A tryptophan, set in a loop beside a lysine, was the most distinctive residue of this site on glutathione peroxidase from Polynucleobacter. Other loops supplied a cysteine, two phenylalanines and a methionine, with helical residues nearby. The binder was a 120-residue nanobody, numbered sequentially rather than by an antibody scheme.

Target sequence: MTFPRLQDEAPQNLCQYQSKVIMVVNTASFCGFSSQYEGLEKIYAKYQDQGFVVLGFPSNDFGHQEPGSNKAIADVCKNTYDVKFPMFAKSVVSGNNPNPLFKMLIAKTGTTPKWNFYKYSIDRNGNAIASFGSMTKPTSSSITNKIEKLLGEKVQ

Starting nanobody: QVQLQESGGGLVQAGGSLRLSCAASGSSLRIVQMDWDRQAPGKQRELVATIGDNGHTEYADSVKGRFTISRDNAKNTVYLQMNSLKPEDTAVYYCNAKALVTAELVGDYWGQGTQVTVSS

A model of the two together, with the target as the first chain:
């Protein structure tokens, strides 16, 4: 799967994250949950060297809370939240035609994103294994325990 | 601009019920999310319940099964039905709304709060 990078729309092949534990998040700049960017950055920084990555997918699907351009989104991520994990160009994550990554996540977990800042965990073998709703903070024990468990599993 | 007016707070015995209301008013009301937060004495404000313009709801674990958030879009009003109240639910309850200000900006608006006191 290949997606445009947020900053410049350069194509990014997700195979570059092979064998990593991945958290995929649909994001929005003007959401009441936008402070979760800070928590996502904290867990990225904490677990990155153990093979963890966060992938952020901006979307205007919920409450029109990502109305701006990719440049405006990138400015918020950099200037307000100092986000260092990979972010991608704005896309559709719900409804009849979600982007290919979210189509796979929905099919494998049985959970469609219902609001901004849904989170999906992918194990080192590329299996989508859990989803977390908007109210679940990135630094909560339910998320950090899952990350640590998946990081301890071997690649097959 | 959006103004929020909370009502429905008061004193209630443990096990009782209250219904909070938050009416939103103002020009050009495009409200995309409404929340209830609470703040107990000596504690940080916490998000209790949220409802999106698509009807999606989420709740804090401490209130799941006891509280229900709902929205009357025709009246731009959000409600919090609070059942099986506990002394631990004692707090000032605040209404919050996110509304489109421009095509590229979402505004964040707060009510003044309403006191809920649950006696044992």
């Amino acid at each position: 799967m290949t997606f445009p990078r947020l900053q410049d729309e350069a194509p990014q092949n997700l195979c570059q994250y092979q064998s990593k534990v991945i958290m995929v998040v649909n994001t929005a700049s003007f959401c009441g949950f936008s402070s979760q960017y800070e928590g996502l950055e904290k867990i990225y920084a904490k677990y990155q060297d153990q093979g963890f990555v966060v992938l952020g997918f901006p979307s205007n699907d919920f409450g029109h809370q990502e109305p701006g351009s990719n440049k405006a989104i990138a400015d918020v991520c950099k200037n307000t939240y100092d986000v260092k994990f990979p972010m991608f160009a704005k896309s559709v994550v719900s409804g009849n035609n979600p982007n290919p990554l979210f189509k796979m996540l929905i099919a494998k977990t049985g959970t469609t994103p219902k609001w901004n800042f849904y989170k999906y965990s992918i194990d080192r073998n590329g299996n989508a294994i859990a989803s977390f709703g908007s109210m679940t903070k990135p630094t909560s024990s339910s998320i950090t325990n899952k990350i640590e468990k998946l990081l301890g599993e071997k690649v097959q | 601009q959006v103004q929020l007016q909370e009502s429905g707070g008061g004193l209630v015995q443990a096990g009782g019920s209250l219904r909070l209301s938050c009416a939103a008013s103002g020009s050009s009301l495009r409200i995309v999310q409404m929340d209830w937060d609470r703040q107990a004495p000596g504690k940080q404000r916490e998000l209790v319940a949220t409802i999106g313009d698509n009807g999606h709801t989420e709740y804090a674990d401490s209130v799941k099964g006891r509280f229900t958030i709902s929205r009357d879009n025709a009246k731009n009003t959000v409600y919090l039905q609070m059942n099986s109240l506990k002394p631990e639910d004692t707090a000032v309850y605040y209404c919050n709304a996110k509304a489109l200000v421009t095509a590229e900006l979402v505004g964040d608006y707060w009510g003044q709060g309403t006191q809920v006191t649950v006696s044992s």

All structures were predicted, and every effect on binding was judged from those models rather than measured. A script chose the changes, and each mutant was compared with the reference, meaning the best design up to that point. The starting nanobody, which had no reliably predicted position on the target, was the first reference.

The first mutant changed valine 32 to tyrosine in CDR1, aspartate 53 to tryptophan and tyrosine 59 to phenylalanine in CDR2, and valine 106 to glutamine in CDR3. The predicted effect was negative. Neither design docked convincingly, so no contact could explain the decline, and the changes were dropped.

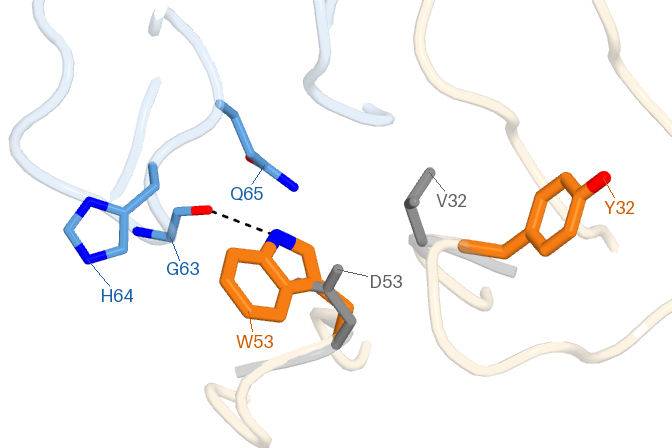
Aspartate 53 to tryptophan and valine 32 to tyrosine near target Gly63, His64 and Gln65, with the old binder laid onto the new pose, old side chains in gray, new ones in orange and target residues in blue. Here and below, any dashes link polar atoms that lie close in one sampled model; the description keeps to bonds found in a majority of the models.

Changing tyrosine 59 to histidine alone, in CDR2, was predicted to make little difference. The ring became smaller and more polar, but the placement of the nanobody remained uncertain. The starting design stayed the reference.

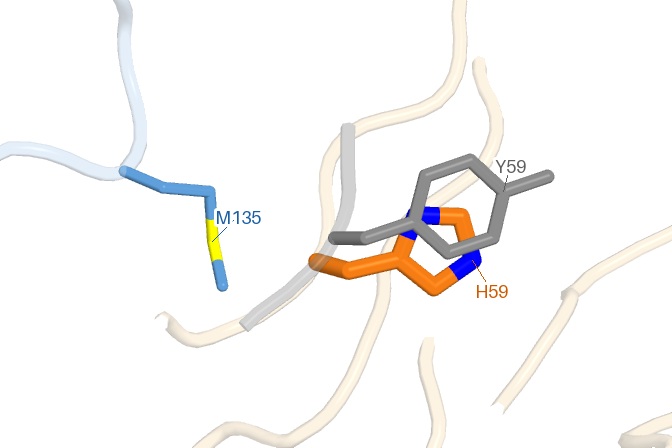
Tyrosine 59 to histidine, shown with target Met135.

In CDR3, the next mutant changed leucine 100 to phenylalanine, alanine 103 to glutamine, glutamate 104 to aspartate and leucine 105 to phenylalanine. This set was expected to hurt. Despite two added aromatic rings, no dependable binding mode appeared, leaving no contacts to interpret. The set was discarded.

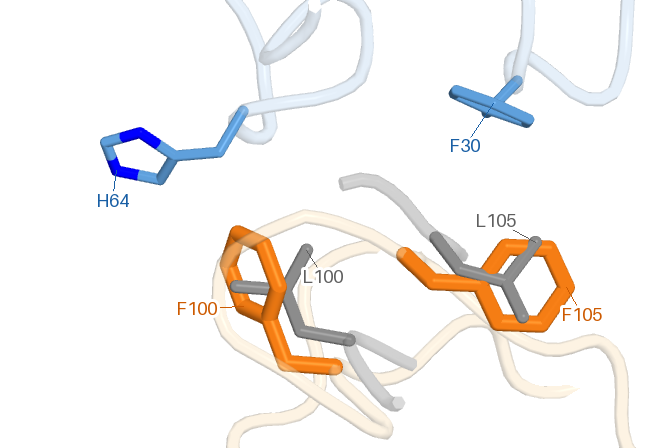
Leucine 100 to phenylalanine and leucine 105 to phenylalanine, with target Phe30 and His64.

Threonine 50 to methionine, histidine 56 to tyrosine and tyrosine 59 to histidine in CDR2 were combined with valine 106 to proline in CDR3. Together they were predicted to be advantageous, and the mutant became the reference. Where the placement had been uncertain, there was now a defined interface. The binder's Tyr56 lay against target Lys114, Trp115 and Tyr118 and hydrogen-bonded to Tyr118. Its Met50 also rested on Trp115, while Pro106 met target His64 and His59 only grazed target Met135.

A tyrosine ring and a flexible, nonpolar methionine are both plausible partners for the broad face of a tryptophan, and proline may have stiffened CDR3. This mutant alone could not show which change mattered most.

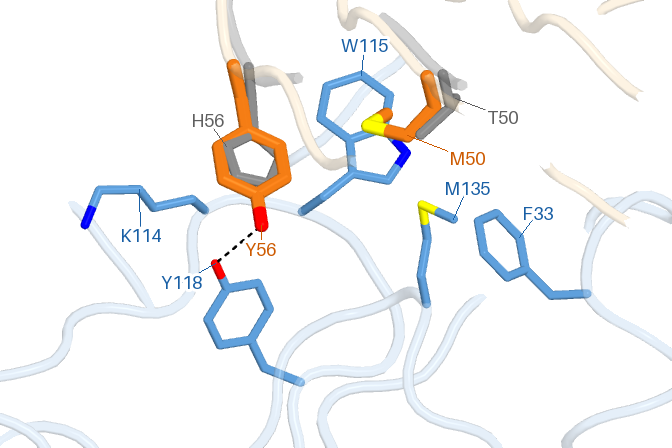
Histidine 56 to tyrosine and threonine 50 to methionine, with target Phe33, Lys114, Trp115, Tyr118 and Met135.

Next came threonine 57 to alanine and glutamate 58 to aspartate in CDR2, with glutamate 104 to lysine and glycine 107 to lysine in CDR3. The combination was expected to help, and all four were carried forward. The binder's Glu58 had lain along target Gly133, Ser134 and Met135, hydrogen-bonding to the backbone of the last two. The shorter Asp58 kept only the packing and backbone bond with Met135.

Binder position 57 made no consistent contact in either form, position 104 still just brushed target His64 and Pro67, and Lys107 gained a faint contact with target Phe30. These contacts did not explain the gain. The nanobody's more positive charge may have contributed, but that was not tested separately.

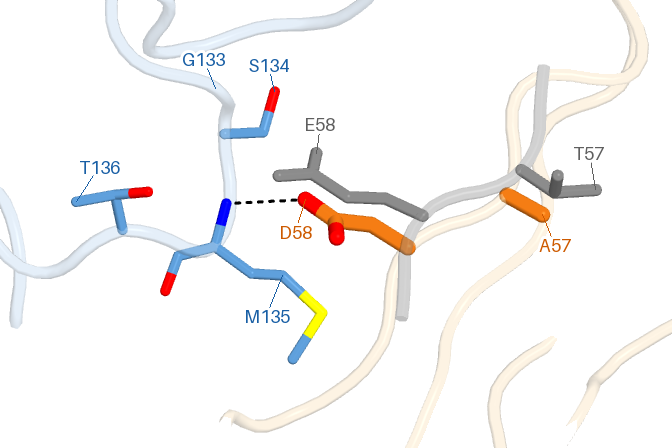
Glutamate 58 to aspartate and threonine 57 to alanine, with target Gly133, Ser134, Met135 and Thr136.

For leucine 105 to valine in CDR3, the predicted effect was positive, and this mutant took over as the reference. The leucine had sat against target Phe30 and Pro67, whereas the valine settled on the helical residues Thr80 and Tyr81. Elsewhere, the binder's Arg30 gained a hydrogen bond to the backbone of target Gly63. The shorter, branched side chain probably let this part of CDR3 fit against the helix while keeping its nonpolar character.

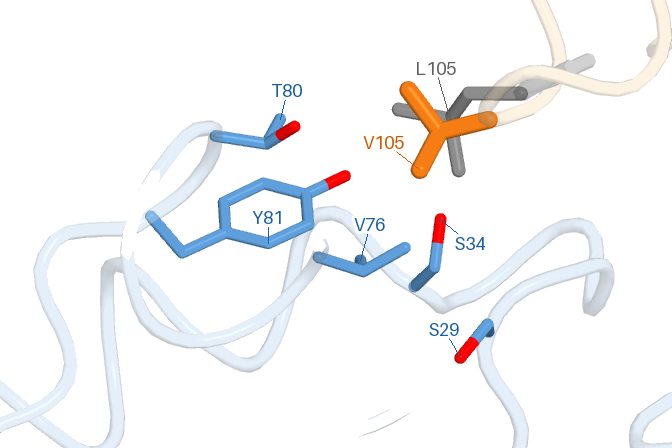
Leucine 105 to valine, with the old binder laid onto the new pose near target Ser29, Ser34, Val76, Thr80 and Tyr81.

Alanine 103 to aspartate, also in CDR3, was predicted to be severely damaging and was rejected. The alanine had lightly touched target Phe30, but the aspartate found no steady partner, and the nanobody shifted. In CDR1, Arg30 lost its bond to target Gly63, Val32 lost its backbone bond to target Gln65, and Gln33 came off target Gly32. These binder residues made new contacts along the target's Gly63 to Gln65 loop instead. A carboxylate may have been unwelcome beside a phenylalanine ring, or may have altered the shape of CDR3.

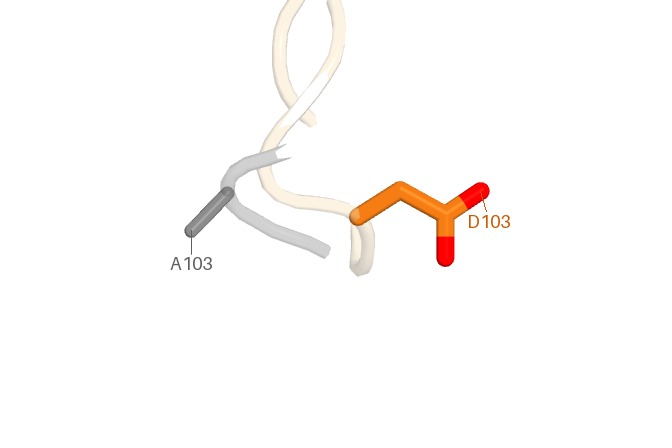
Alanine 103 to aspartate, with the old binder laid onto the new pose and no target residue close enough to draw.

Changing leucine 100 to tyrosine in CDR3 was expected to hurt badly. The leucine had rested on target Phe30. The tyrosine instead lay against target His64 and hydrogen-bonded to its backbone, while the nanobody moved and gave up the same CDR1 contacts as in the previous mutant. The new hydrogen bond apparently could not make up for losing the fit of an aliphatic side chain on the phenylalanine. Leu100 was retained.

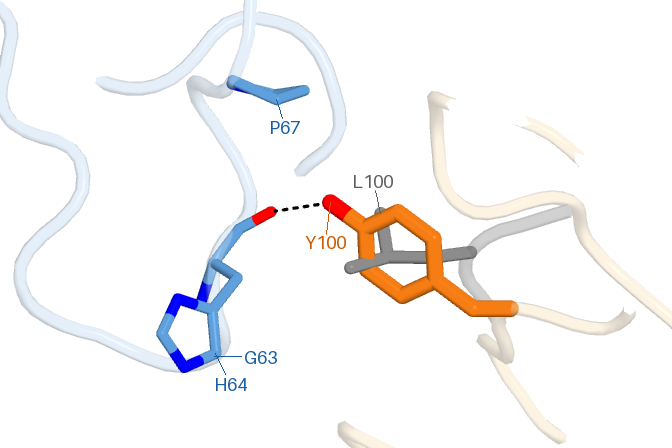
Leucine 100 to tyrosine, with the old binder laid onto the new pose near target Gly63, His64 and Pro67.

With arginine 30 to tryptophan in CDR1, the predicted effect was strongly negative, so the reference stood. The arginine's hydrogen bond to the backbone of target Gly63 was replaced by ring packing on target His64. The nanobody shifted, and its Gln33 left target Gly32 and Phe33 to form hydrogen bonds with target Gln65 and Trp115. A rigid, bulky ring may have been harder to accommodate there than a flexible polar chain.

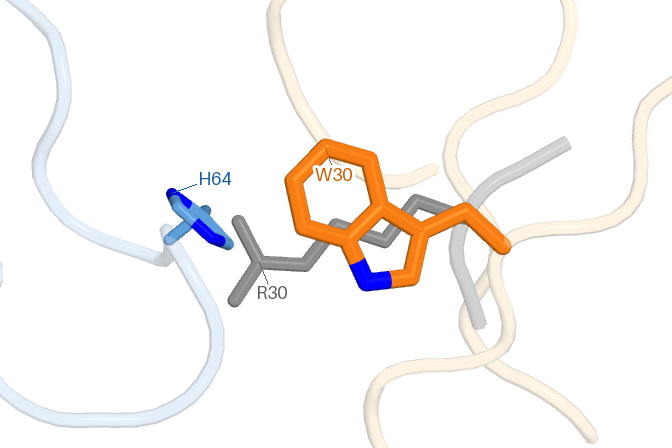
Arginine 30 to tryptophan, with the old binder laid onto the new pose near target His64.

Another mutant joined valine 32 to phenylalanine in CDR1 with asparagine 54 to glycine, tyrosine 56 to leucine and aspartate 58 to tyrosine in CDR2. It was predicted to be highly damaging and was set aside. In the reference, the binder's Val32 had bonded through its backbone to target Gln65, Asn54 and Tyr56 had both leaned on target Trp115, and Asp58 had touched target Met135. The mutant could no longer be placed reliably. Altering two partners of the tryptophan at once was a plausible cause, though no single change could be blamed.

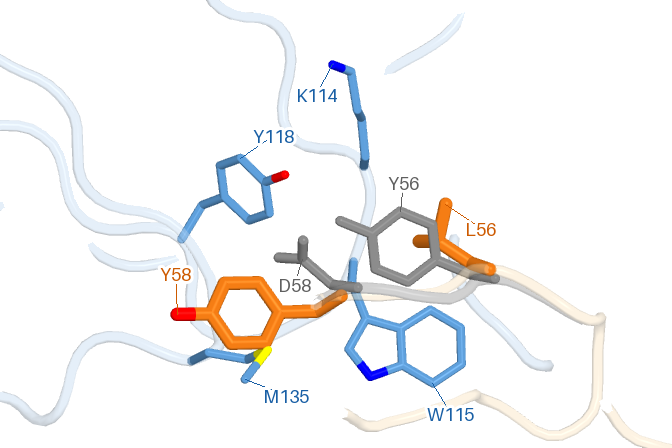
Tyrosine 56 to leucine and aspartate 58 to tyrosine, with the mutant laid onto the earlier pose near target Lys114, Trp115, Tyr118 and Met135.

On its own, tyrosine 56 to asparagine in CDR2 was expected to hurt considerably. The tyrosine had covered target Lys114 and Trp115 and hydrogen-bonded to target Tyr118, but the asparagine reached only Lys114. The nanobody shifted, again rearranging its CDR1 contacts. A short amide seemed unable to replace the reach and flat surface of the ring, and Tyr56 stayed.

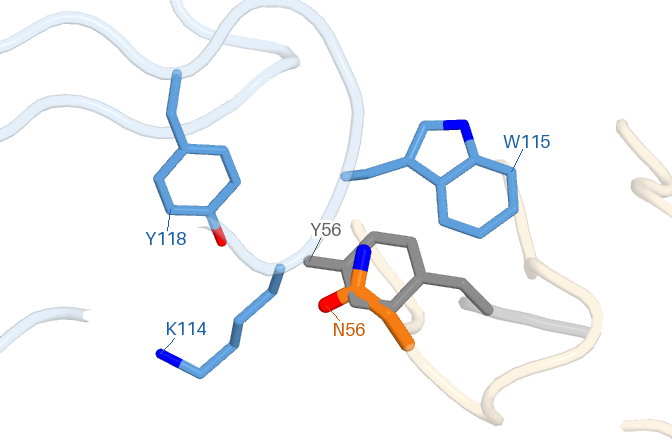
Tyrosine 56 to asparagine, with target Lys114, Trp115 and Tyr118.

Glutamine 33 to histidine in CDR1 had a sharply negative predicted effect and was not kept. The glutamine had fitted against target Gly32 and Phe33, whereas the histidine lay on target Trp115. As the nanobody moved, its Asp53 and Val32 lost hydrogen bonds to target Gln65, although its Asn54 gained one to the backbone of target Lys114. The slender glutamine probably suited the space beside the glycine better than a ring did.

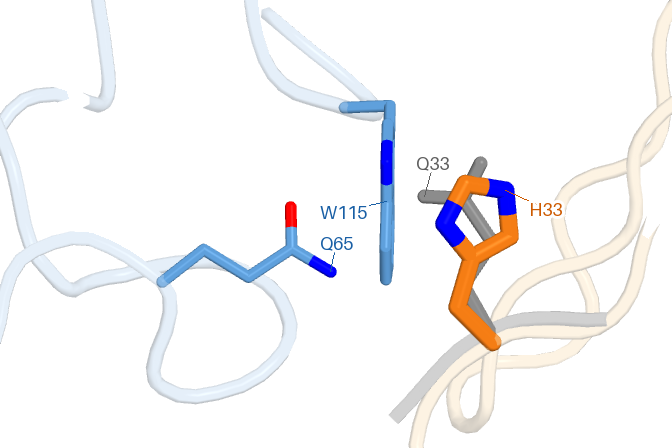
Glutamine 33 to histidine, with the old binder laid onto the new pose near target Gln65 and Trp115.

Changing proline 106 to valine, the starting residue at this CDR3 position, was predicted to be very damaging. In the reference, the proline had come to rest on target Phe30 and Cys31. The valine only skimmed target Gly63 and His64, and the nanobody shifted, pulling its Gln33 off target Gly32. Since both side chains are small and nonpolar, the difference likely lay in proline's ring and its restraint on the backbone. Pro106 was retained.

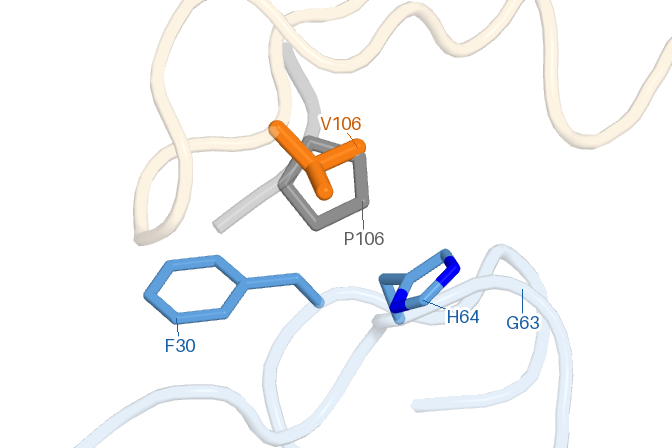
Proline 106 to valine, with the old binder laid onto the new pose near target Phe30, Gly63 and His64.

Glycine 52 to alanine in CDR2 was expected to help, and it gave a new reference. The glycine had scarcely reached target Trp115, while the alanine packed against it, suggesting that the methyl group filled a small gap. The binder's Met50 lost its own contact with the tryptophan. The hydrogen bonds from binder Arg30 to target Gly63 and from binder Val32 to target Gln65 also disappeared, so their loss alone was unlikely to explain the earlier declines.

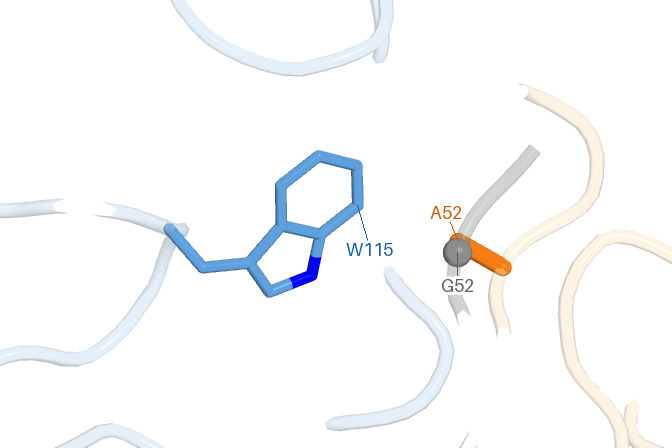
Glycine 52 to alanine, with target Trp115.

Tyrosine 56 to asparagine in CDR2 was then combined with lysine 104 to arginine, valine 105 to isoleucine and proline 106 to arginine in CDR3. The predicted effect was heavily negative, and the reference was unchanged. The binder's Tyr56 had contacted target Lys114 and Trp115, its Val105 target Thr80 and Tyr81, and its Pro106 target Phe30, while Lys104 was peripheral. The mutant had no credible docked position. This agreed with the single changes at positions 56 and 106, but left the effects of Arg104 and Ile105 unresolved.

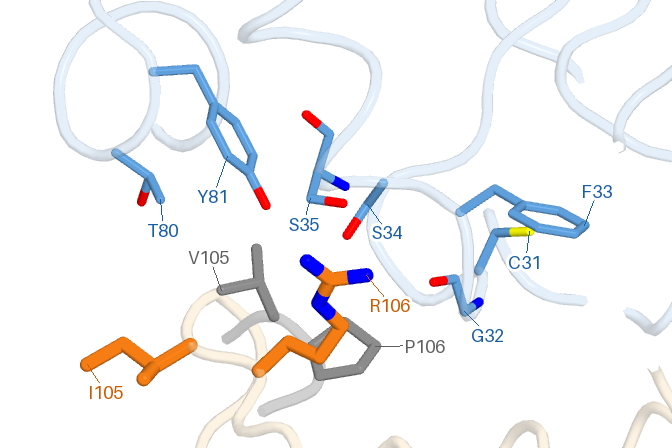
Proline 106 to arginine and valine 105 to isoleucine, with the mutant laid onto the earlier pose near target Cys31, Gly32, Phe33, Thr80 and Tyr81.

The best design overall was the mutant that introduced Ala52. It also carried Met50, Tyr56, Ala57, Asp58, His59, Lys104, Val105, Pro106 and Lys107. Its interface was modelled with confidence, and its predicted binding was far better than that of the start.

Final nanobody: QVQLQESGGGLVQAGGSLRLSCAASGSSLRIVQMDWDRQAPGKQRELVAMIADNGYADHADSVKGRFTISRDNAKNTVYLQMNSLKPEDTAVYYCNAKALVTAKVPKDYWGQGTQVTVSS

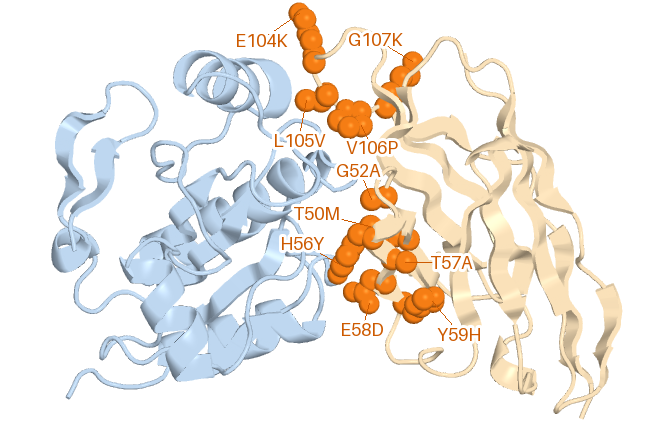
The whole final complex, with the target in pale blue, the binder in pale orange and side chains that differ from the start as orange spheres.

The predictions favored close, largely nonpolar packing on the target's loops. Target Trp115 was best served by a small alanine at binder position 52 and a tyrosine at 56 that also covered target Lys114, with Asn54 alongside. Target Phe30 favored leucine at 100 and proline at 106, and the helical Thr80 and Tyr81 suited a compact valine at 105. A flexible glutamine at binder position 33 fitted target Gly32 and Phe33. The binder's framework Leu47 and its Met50 lay on target Phe33 and Met135, its Asp58 on Met135 and its Lys98 on Gly32, though none of these four was tested alone.

The models argued against tryptophan at binder position 30, histidine at 33, tyrosine at 100, aspartate at 103, and giving up Tyr56 or Pro106. New contacts with the target's Gly63 to Gln65 loop did not compensate when the nanobody slid out of place. Among the single changes, the predicted gains came from adding or removing just one carbon where the binder met the target.